Designing a nanobody against archaeal ribonuclease P protein component 1

The target is ribonuclease P protein component 1 from Archaea: MITPHNILRHELIGLKVEIVSSPNKSLVGIKGRVVDETRNMLFIETEKKVVKIPKALAVFLFHLDNCKVKVDGRLLIGRPEERLKKKIKPLYPY

The starting nanobody, numbered sequentially along its chain, is our first reference: QVQLQESGGGLVQAGGSLRLSCAASGSISSVIYMGWYRQAPGKQRELVAVIYDTDTEYADSVKGRFTISRDNAKNTVYLQMDSLRPEDTAVYYCNALSDDDDYKEYWGQGTQVTVSS

Predicted structure:
């Protein structure tokens, strides 16, 4: 089950998504379903076509079962298996 | 840290061409992408082009006229600007995003491009 707490480590294929912010203004408002991803790109199927979106150039709004979650696409860099391997930040300095 | 140095700006007639260069140095193995933004007087800075490994992204206003490319041996990114228009007049900034825990952005000092009619 995907939640706001695990979305960064979860596979994104199948999720409803909308781009809510981008330095490339033509990307804002694109919405659809994620159909594929690579390390740097998210592929979104819209009503008209599949568009290829650079993850690092967008803030995404994902529609989950009970909520919507905004994710800075820079946090989504990497394929799901790479994101699962992220190290836990130390809680205390040495 | 990443240092970025732009070059290639100048004055050009409408319809002409310019090639901008951005040399990167420092901790460049951590760079996710490099690219170009521009800022015209009285306007907000806007994305022009970005290159990720082999993938590219362009602002709609420059598609078909501008080409971003990279020479990995020189750690240099280029912006070839063809069919220049007066509305392309701006300060052009090189930009890089680093792949660290806080995803730092680095910026060059900017290079002026002026397109006269």
């Amino acid at each position: 089950m995907i939640t706001p707490h695990n979305i960064l480590r979860h596979e994104l294929i199948g999720l409803k998504v909308e781009i809510v912010s981008s330095p490339n203004k033509s990307l804002v408002g694109i919405k659809g379903r994620v159909v594929d991803e690579t390390r740097n790109m998210l592929f979104i199927e819209t009503e008209k076509k599949v568009v290829k979106i650079p993850k690092a150039l967008a803030v995404f709004l994902f529609h989950l079962d009970n909520c919507k979650v905004k994710v800075d696409g820079r946090l989504l860099i990497g394929r799901p298996e790479e994101r699962l391997k992220k190290k836990i930040k130390p809680l205390y300095p040495y | 840290q990443v240092q970025l140095q732009e070059s290639g700006g100048g004055l050009v007639q409408a319809g002409g061409s310019l090639r901008l260069s951005c040399a990167a140095s420092g901790s460049i193995s951590s760079v996710i992408y490099m690219g170009w933004y521009r800022q015209a007087p009285g306007k907000q800075r806007e994305l022009v082009a970005v290159i990720y490994d082999t993938d590219t992204e362009y602002a709609d206003s420059v598609k078909g006229r501008f080409t971003i490319s990279r020479d990995n041996a020189k750690n240099t990114v280029y912006l070839q600007m063809d069919s220049l228009r007066p509305e392309d007049t701006a300060v052009y900034y090189c930009n890089a995003l680093s792949d660290d825990d806080d995803y730092k952005e680095y910026w060059g000092q900017g290079t002026q491009v002026t397109v006269s009619s």

All structures and binding effects here are computed predictions, with no experimental measurements behind them.

Does swapping the binder's glutamate 57 and glutamate 105 to isoleucine gain or lose affinity against the reference? The mutant is predicted to lose affinity, with no reliable pose. In CDR2, Glu57 hydrogen-bonds to target Asn24 and rests against Pro54 and Leu57, while Glu105 in CDR3 only grazes target Arg74. Isoleucine cannot make that hydrogen bond, though either swap could be responsible.

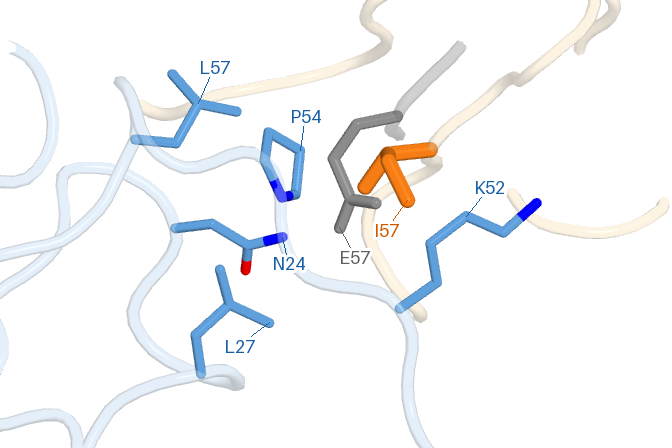
Glutamate 57 to isoleucine near target Asn24, Pro54 and Leu57, with the old side chain gray, the new one orange and target residues blue. Throughout, dashed lines are the polar contacts of just the one model drawn; some don't hold up in repeat predictions, and the text doesn't count them.

What is likely to follow from aspartate 53 to asparagine with aspartate 99 to tyrosine? Predicted affinity falls. Asp53 in CDR2 hardly reaches target Asn40, but Asp99 in CDR3 forms a salt bridge with target Arg39, which tyrosine cannot replace. The mutant's placement is uncertain, and the two effects cannot be separated.

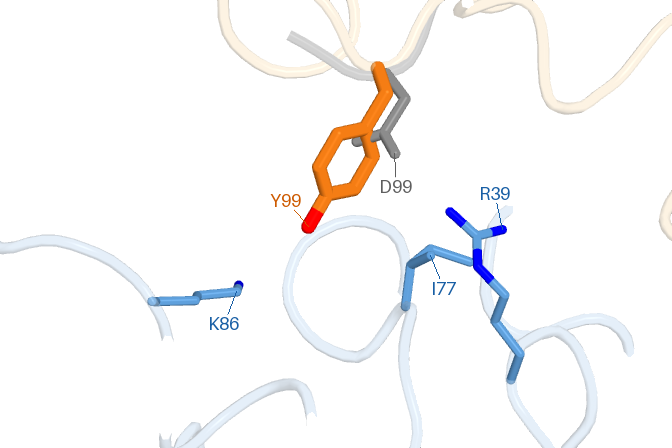
Aspartate 99 to tyrosine, overlaid on the reference pose near target Arg39 and Lys86.

True or false: tyrosine 103 to aspartate would cost the binder some binding? True, in the prediction. This CDR3 tyrosine lies against target Arg74 and Leu75 and hydrogen-bonds to the Arg74 backbone. The mutant finds no dependable pose, suggesting that a small acid cannot replace the ring's packing, even beside an arginine.

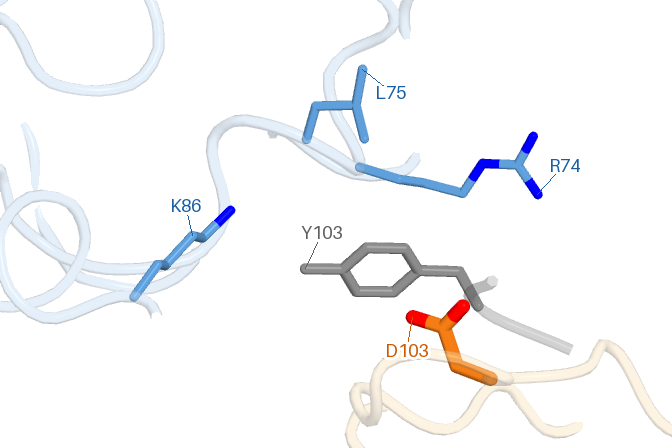
Tyrosine 103 to aspartate, overlaid on the reference pose near target Arg74 and Leu75.

Would isoleucine 32 to valine with tyrosine 103 to arginine be a step backward? Yes, modelled binding worsens and the pose becomes doubtful. Ile32 in CDR1 only brushes target Asn40. Arginine at 103 would replace the ring with a positive charge beside target Arg74, a plausible cause, though the valine may contribute.

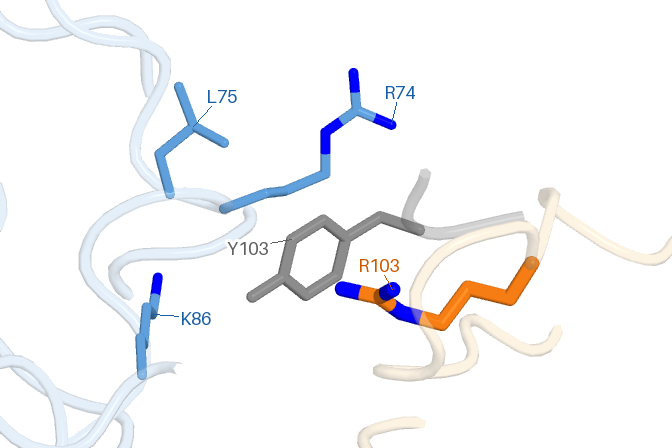
Tyrosine 103 to arginine, overlaid on the reference pose near target Arg74 and Lys86.

Does aspartate 53 to asparagine alone gain or lose affinity? It is predicted to lose affinity, without a settled pose. The faint contact with target Asn40 does not explain this. The swap is therefore harmful by itself, so the earlier pair says little about tyrosine at 99.

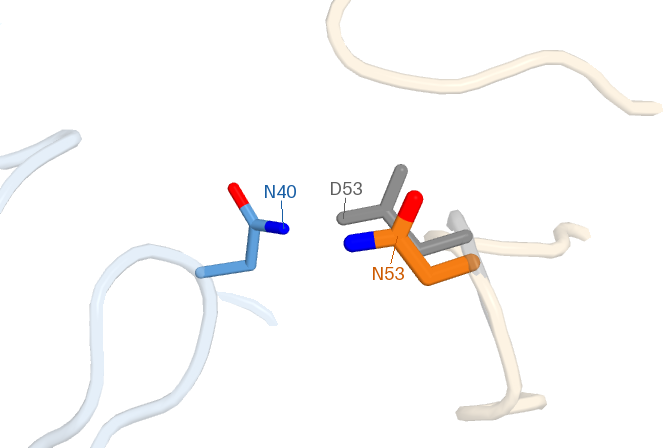
Aspartate 53 to asparagine beside target Asn40.

Is tyrosine 103 to phenylalanine likely to gain or lose affinity? Likely neither; predicted affinity holds about level, and the reference stays. Phenylalanine loses the hydrogen bond to the target's Arg74 backbone but still lies against Arg74 and Leu75. The ring appears to matter more than its hydroxyl.

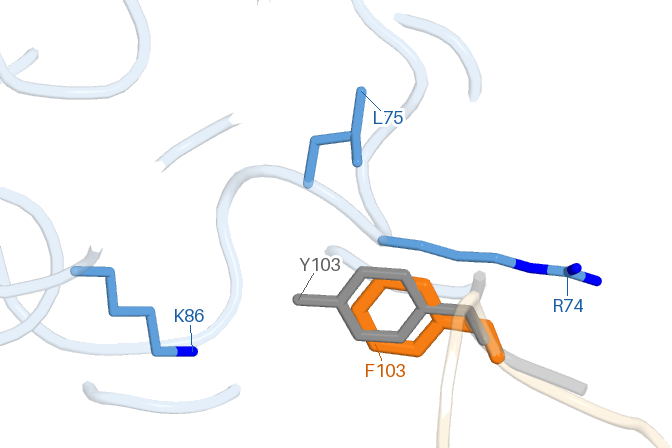
Tyrosine 103 to phenylalanine near target Arg74 and Leu75.

True or false: isoleucine 32 to phenylalanine with tyrosine 33 to glutamate would cost some binding? True, computed binding drops, and no clear pose emerges. Tyr33 in CDR1 covers target Ala56 and Leu57, a nonpolar patch that probably suits a charge poorly. The added bulk at 32 could also be to blame.

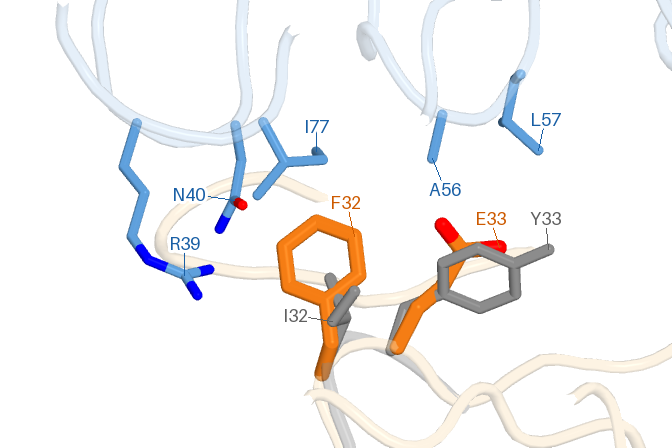
Isoleucine 32 to phenylalanine and tyrosine 33 to glutamate, overlaid on the reference pose near target Asn40, Ala56 and Leu57.

Would aspartate 55 to glutamine set the binder back? Yes, binding is expected to weaken. Asp55 in CDR2 sits against target Met41 and forms a salt bridge with Lys52. Glutamine is longer and neutral, so it cannot keep the charge pairing, and the mutant cannot be placed with confidence.

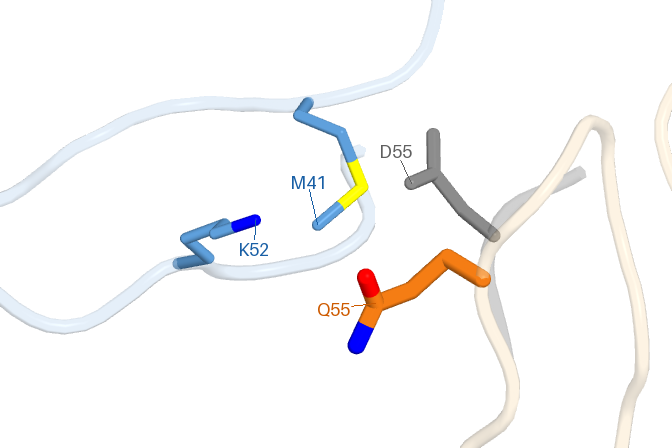
Aspartate 55 to glutamine near target Met41 and Lys52.

Does isoleucine 32 to tyrosine gain or lose affinity? Predicted affinity is lost, along with a trustworthy pose. Isoleucine's marginal contact with target Asn40 offers little explanation; perhaps a large ring crowds the site or disturbs CDR1.

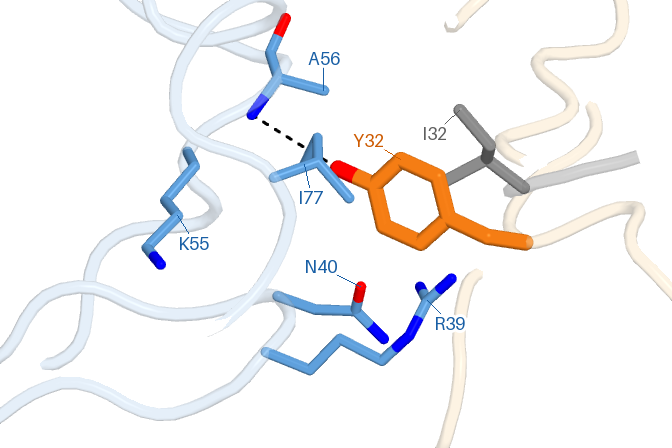
Isoleucine 32 to tyrosine near target Arg39, Asn40 and Ile77.

Which way is aspartate 99 to glutamate likely to move affinity? Upward, by prediction, and this mutant becomes the reference. Aspartate pairs only with target Arg39, whereas glutamate forms salt bridges with both Arg39 and Lys86. One extra methylene apparently brings the same charge within reach of a second partner.

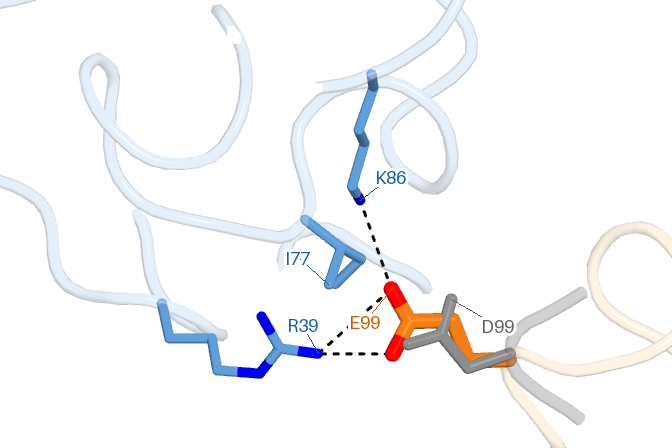
Aspartate 99 to glutamate near target Arg39 and Lys86.

True or false: leucine 97 to proline would cost some binding? True, and the predicted loss is large, with no credible pose. Leu97 in CDR3 leans on target Arg74. Proline shortens that reach and constrains the backbone, so it may disturb both the contact and the loop.

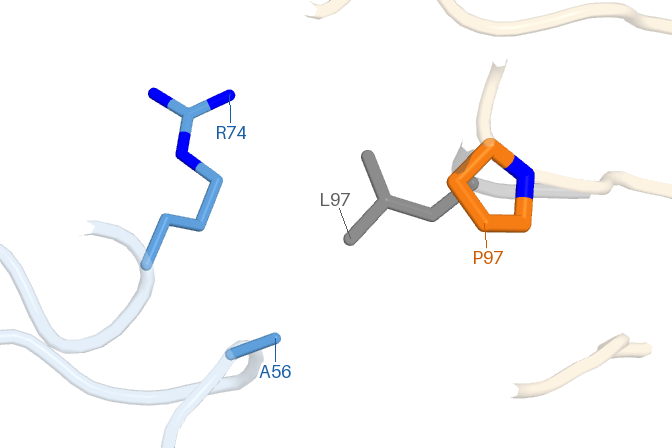
Leucine 97 to proline, overlaid on the reference pose near target Ala56 and Arg74.

Would isoleucine 32 to arginine with tyrosine 58 to isoleucine be a step backward? Yes, modelled binding worsens sharply and the pose is unresolved. In the current reference, Ile32 touches target Ile77, a nonpolar partner ill suited to a charge. Tyr58 in CDR2 makes a backbone hydrogen bond to target Asn24, which isoleucine could in principle keep. Neither swap is tested alone.

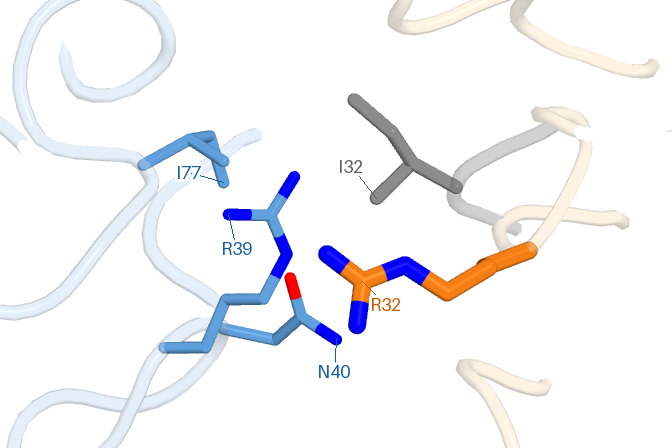
Isoleucine 32 to arginine, overlaid on the reference pose near target Arg39 and Ile77.

Does valine 50 to phenylalanine gain or lose affinity? It loses a great deal of predicted affinity. Val50 in CDR2 nestles against target Leu57, and the mutant has no convincing pose. Both side chains are hydrophobic, so the likely trouble is too little room for a ring.

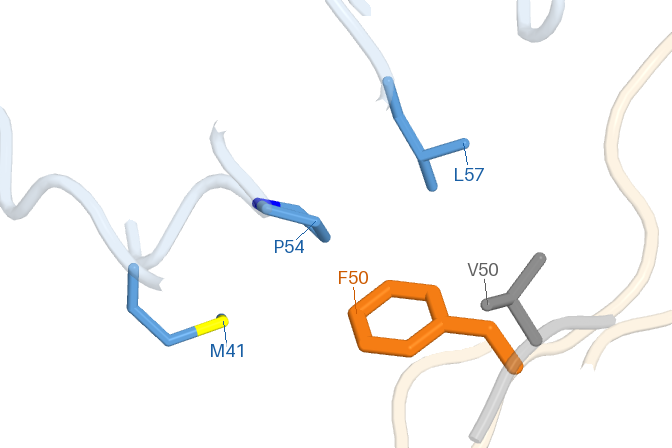
Valine 50 to phenylalanine near target Pro54 and Leu57.

Is aspartate 55 to asparagine likely to gain or lose affinity? Likely to lose, the prediction says, and the pose is uncertain. Asparagine keeps aspartate's size but cannot form the salt bridge with target Lys52. Together with the glutamine mutant, this points to charge as the important feature.

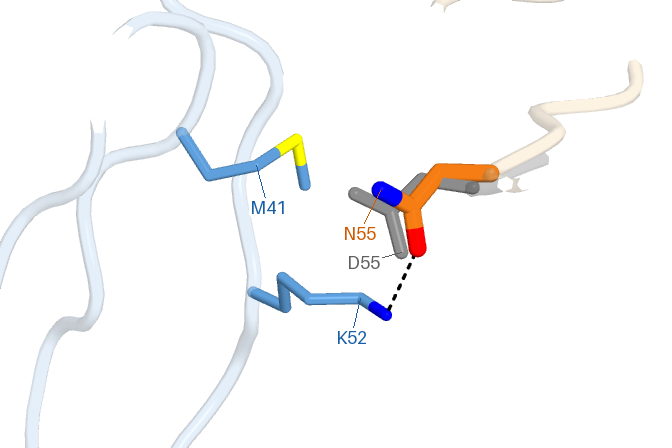
Aspartate 55 to asparagine near target Met41 and Lys52.

True or false: tyrosine 33 to isoleucine would cost some binding? True, computed binding declines, with no firm pose. Isoleucine is nonpolar, like target Ala56 and Leu57, but its shorter, branched shape may not cover them as tyrosine does.

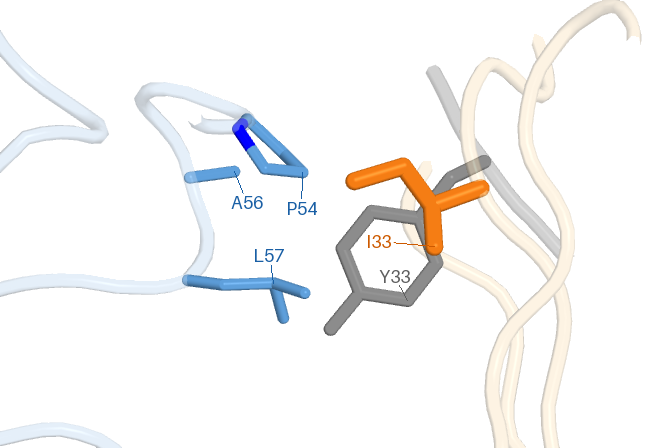
Tyrosine 33 to isoleucine near target Ala56 and Leu57.

Would leucine 97 to glycine with tyrosine 103 to tryptophan set the binder back? Yes, predicted binding worsens greatly, and the placement is unreliable. Both original residues lie against target Arg74, and Tyr103 now hydrogen-bonds to Lys86 as well as the Arg74 backbone. Glycine removes a side chain while tryptophan adds bulk and lacks the hydroxyl; either could matter.

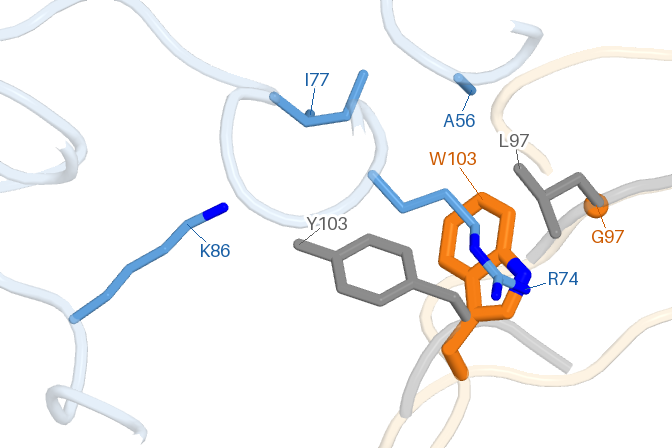
Leucine 97 to glycine and tyrosine 103 to tryptophan, overlaid on the reference pose near target Arg74 and Lys86.

Does tyrosine 52 to valine gain or lose affinity? It makes a large predicted gain and becomes the reference. In CDR2, the tyrosine touches target Asn40, Met41, Pro54 and Ala56. Valine keeps only Asn40 and Pro54, but the binder's Asp53 gains a hydrogen bond to Asn40. The smaller side chain may let the loop settle better, despite touching less.

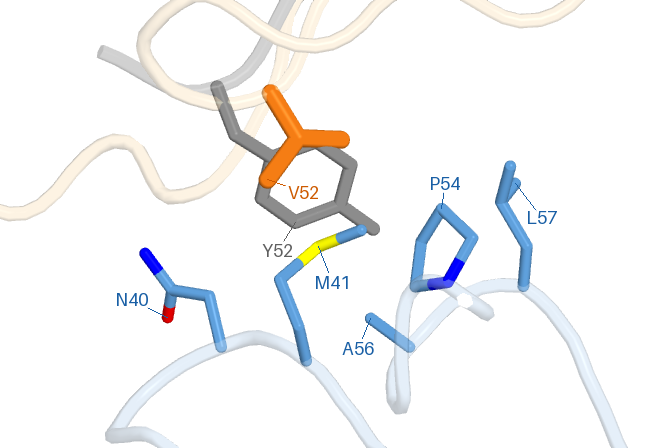
Tyrosine 52 to valine near target Asn40, Met41, Pro54 and Ala56.

What is likely to follow from tyrosine 33 to methionine with threonine 54 to arginine? Predicted affinity rises, and both swaps are kept. Methionine covers target Ala56 and Leu57 as tyrosine does, perhaps fitting more flexibly. Binder position 54 has no lasting target contact before or after. The contacts do not explain the gain, and neither swap can claim it alone.

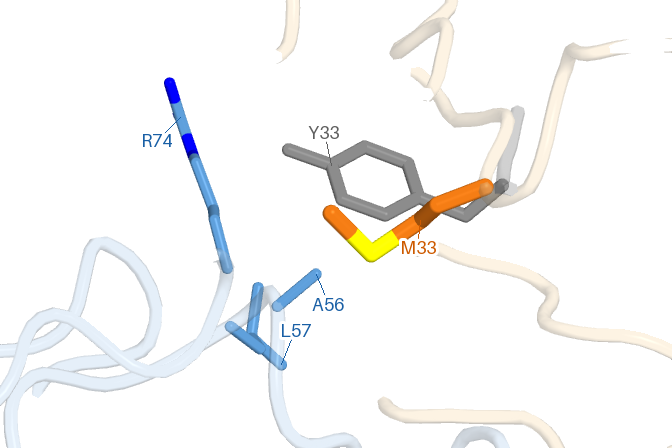
Tyrosine 33 to methionine near target Ala56 and Leu57.

This mutant is the best overall, carrying Met33, Val52, Arg54 and Glu99. It has a confidently modelled interface and is predicted to bind far better than the start.

Its sequence is: QVQLQESGGGLVQAGGSLRLSCAASGSISSVIMMGWYRQAPGKQRELVAVIVDRDTEYADSVKGRFTISRDNAKNTVYLQMDSLRPEDTAVYYCNALSEDDDYKEYWGQGTQVTVSS

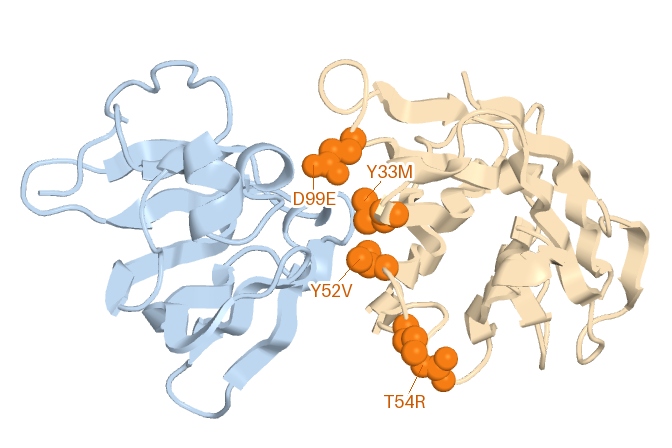
The final complex, with the target pale blue, the binder pale orange and side chains that differ from the start as orange spheres.

The predictions favor acidic binder residues facing the target's positive charges: Asp55 at Lys52, and the longer Glu99 at Arg39 and Lys86. The final model also pairs binder Glu105 with target Arg74. Hydrogen bonds run from binder Asp53 to target Asn40, and from binder Glu57 and the Tyr58 backbone to target Asn24.

Around target Pro54, Ala56 and Leu57, the predictions favor well-fitted nonpolar side chains: small valines at binder positions 50 and 52, and methionine or tyrosine at 33. Binder Ile32 meets target Ile77, while Leu97 and a tyrosine or phenylalanine ring at 103 lie against target Arg74. Framework Tyr37 and Leu47 touch target Pro23 but remain untested. On these predictions, avoid neutral amides at binder positions 53 and 55, large rings at 32, 50 and 52, isoleucine at 33, proline at 97, and a charged replacement for the ring at 103.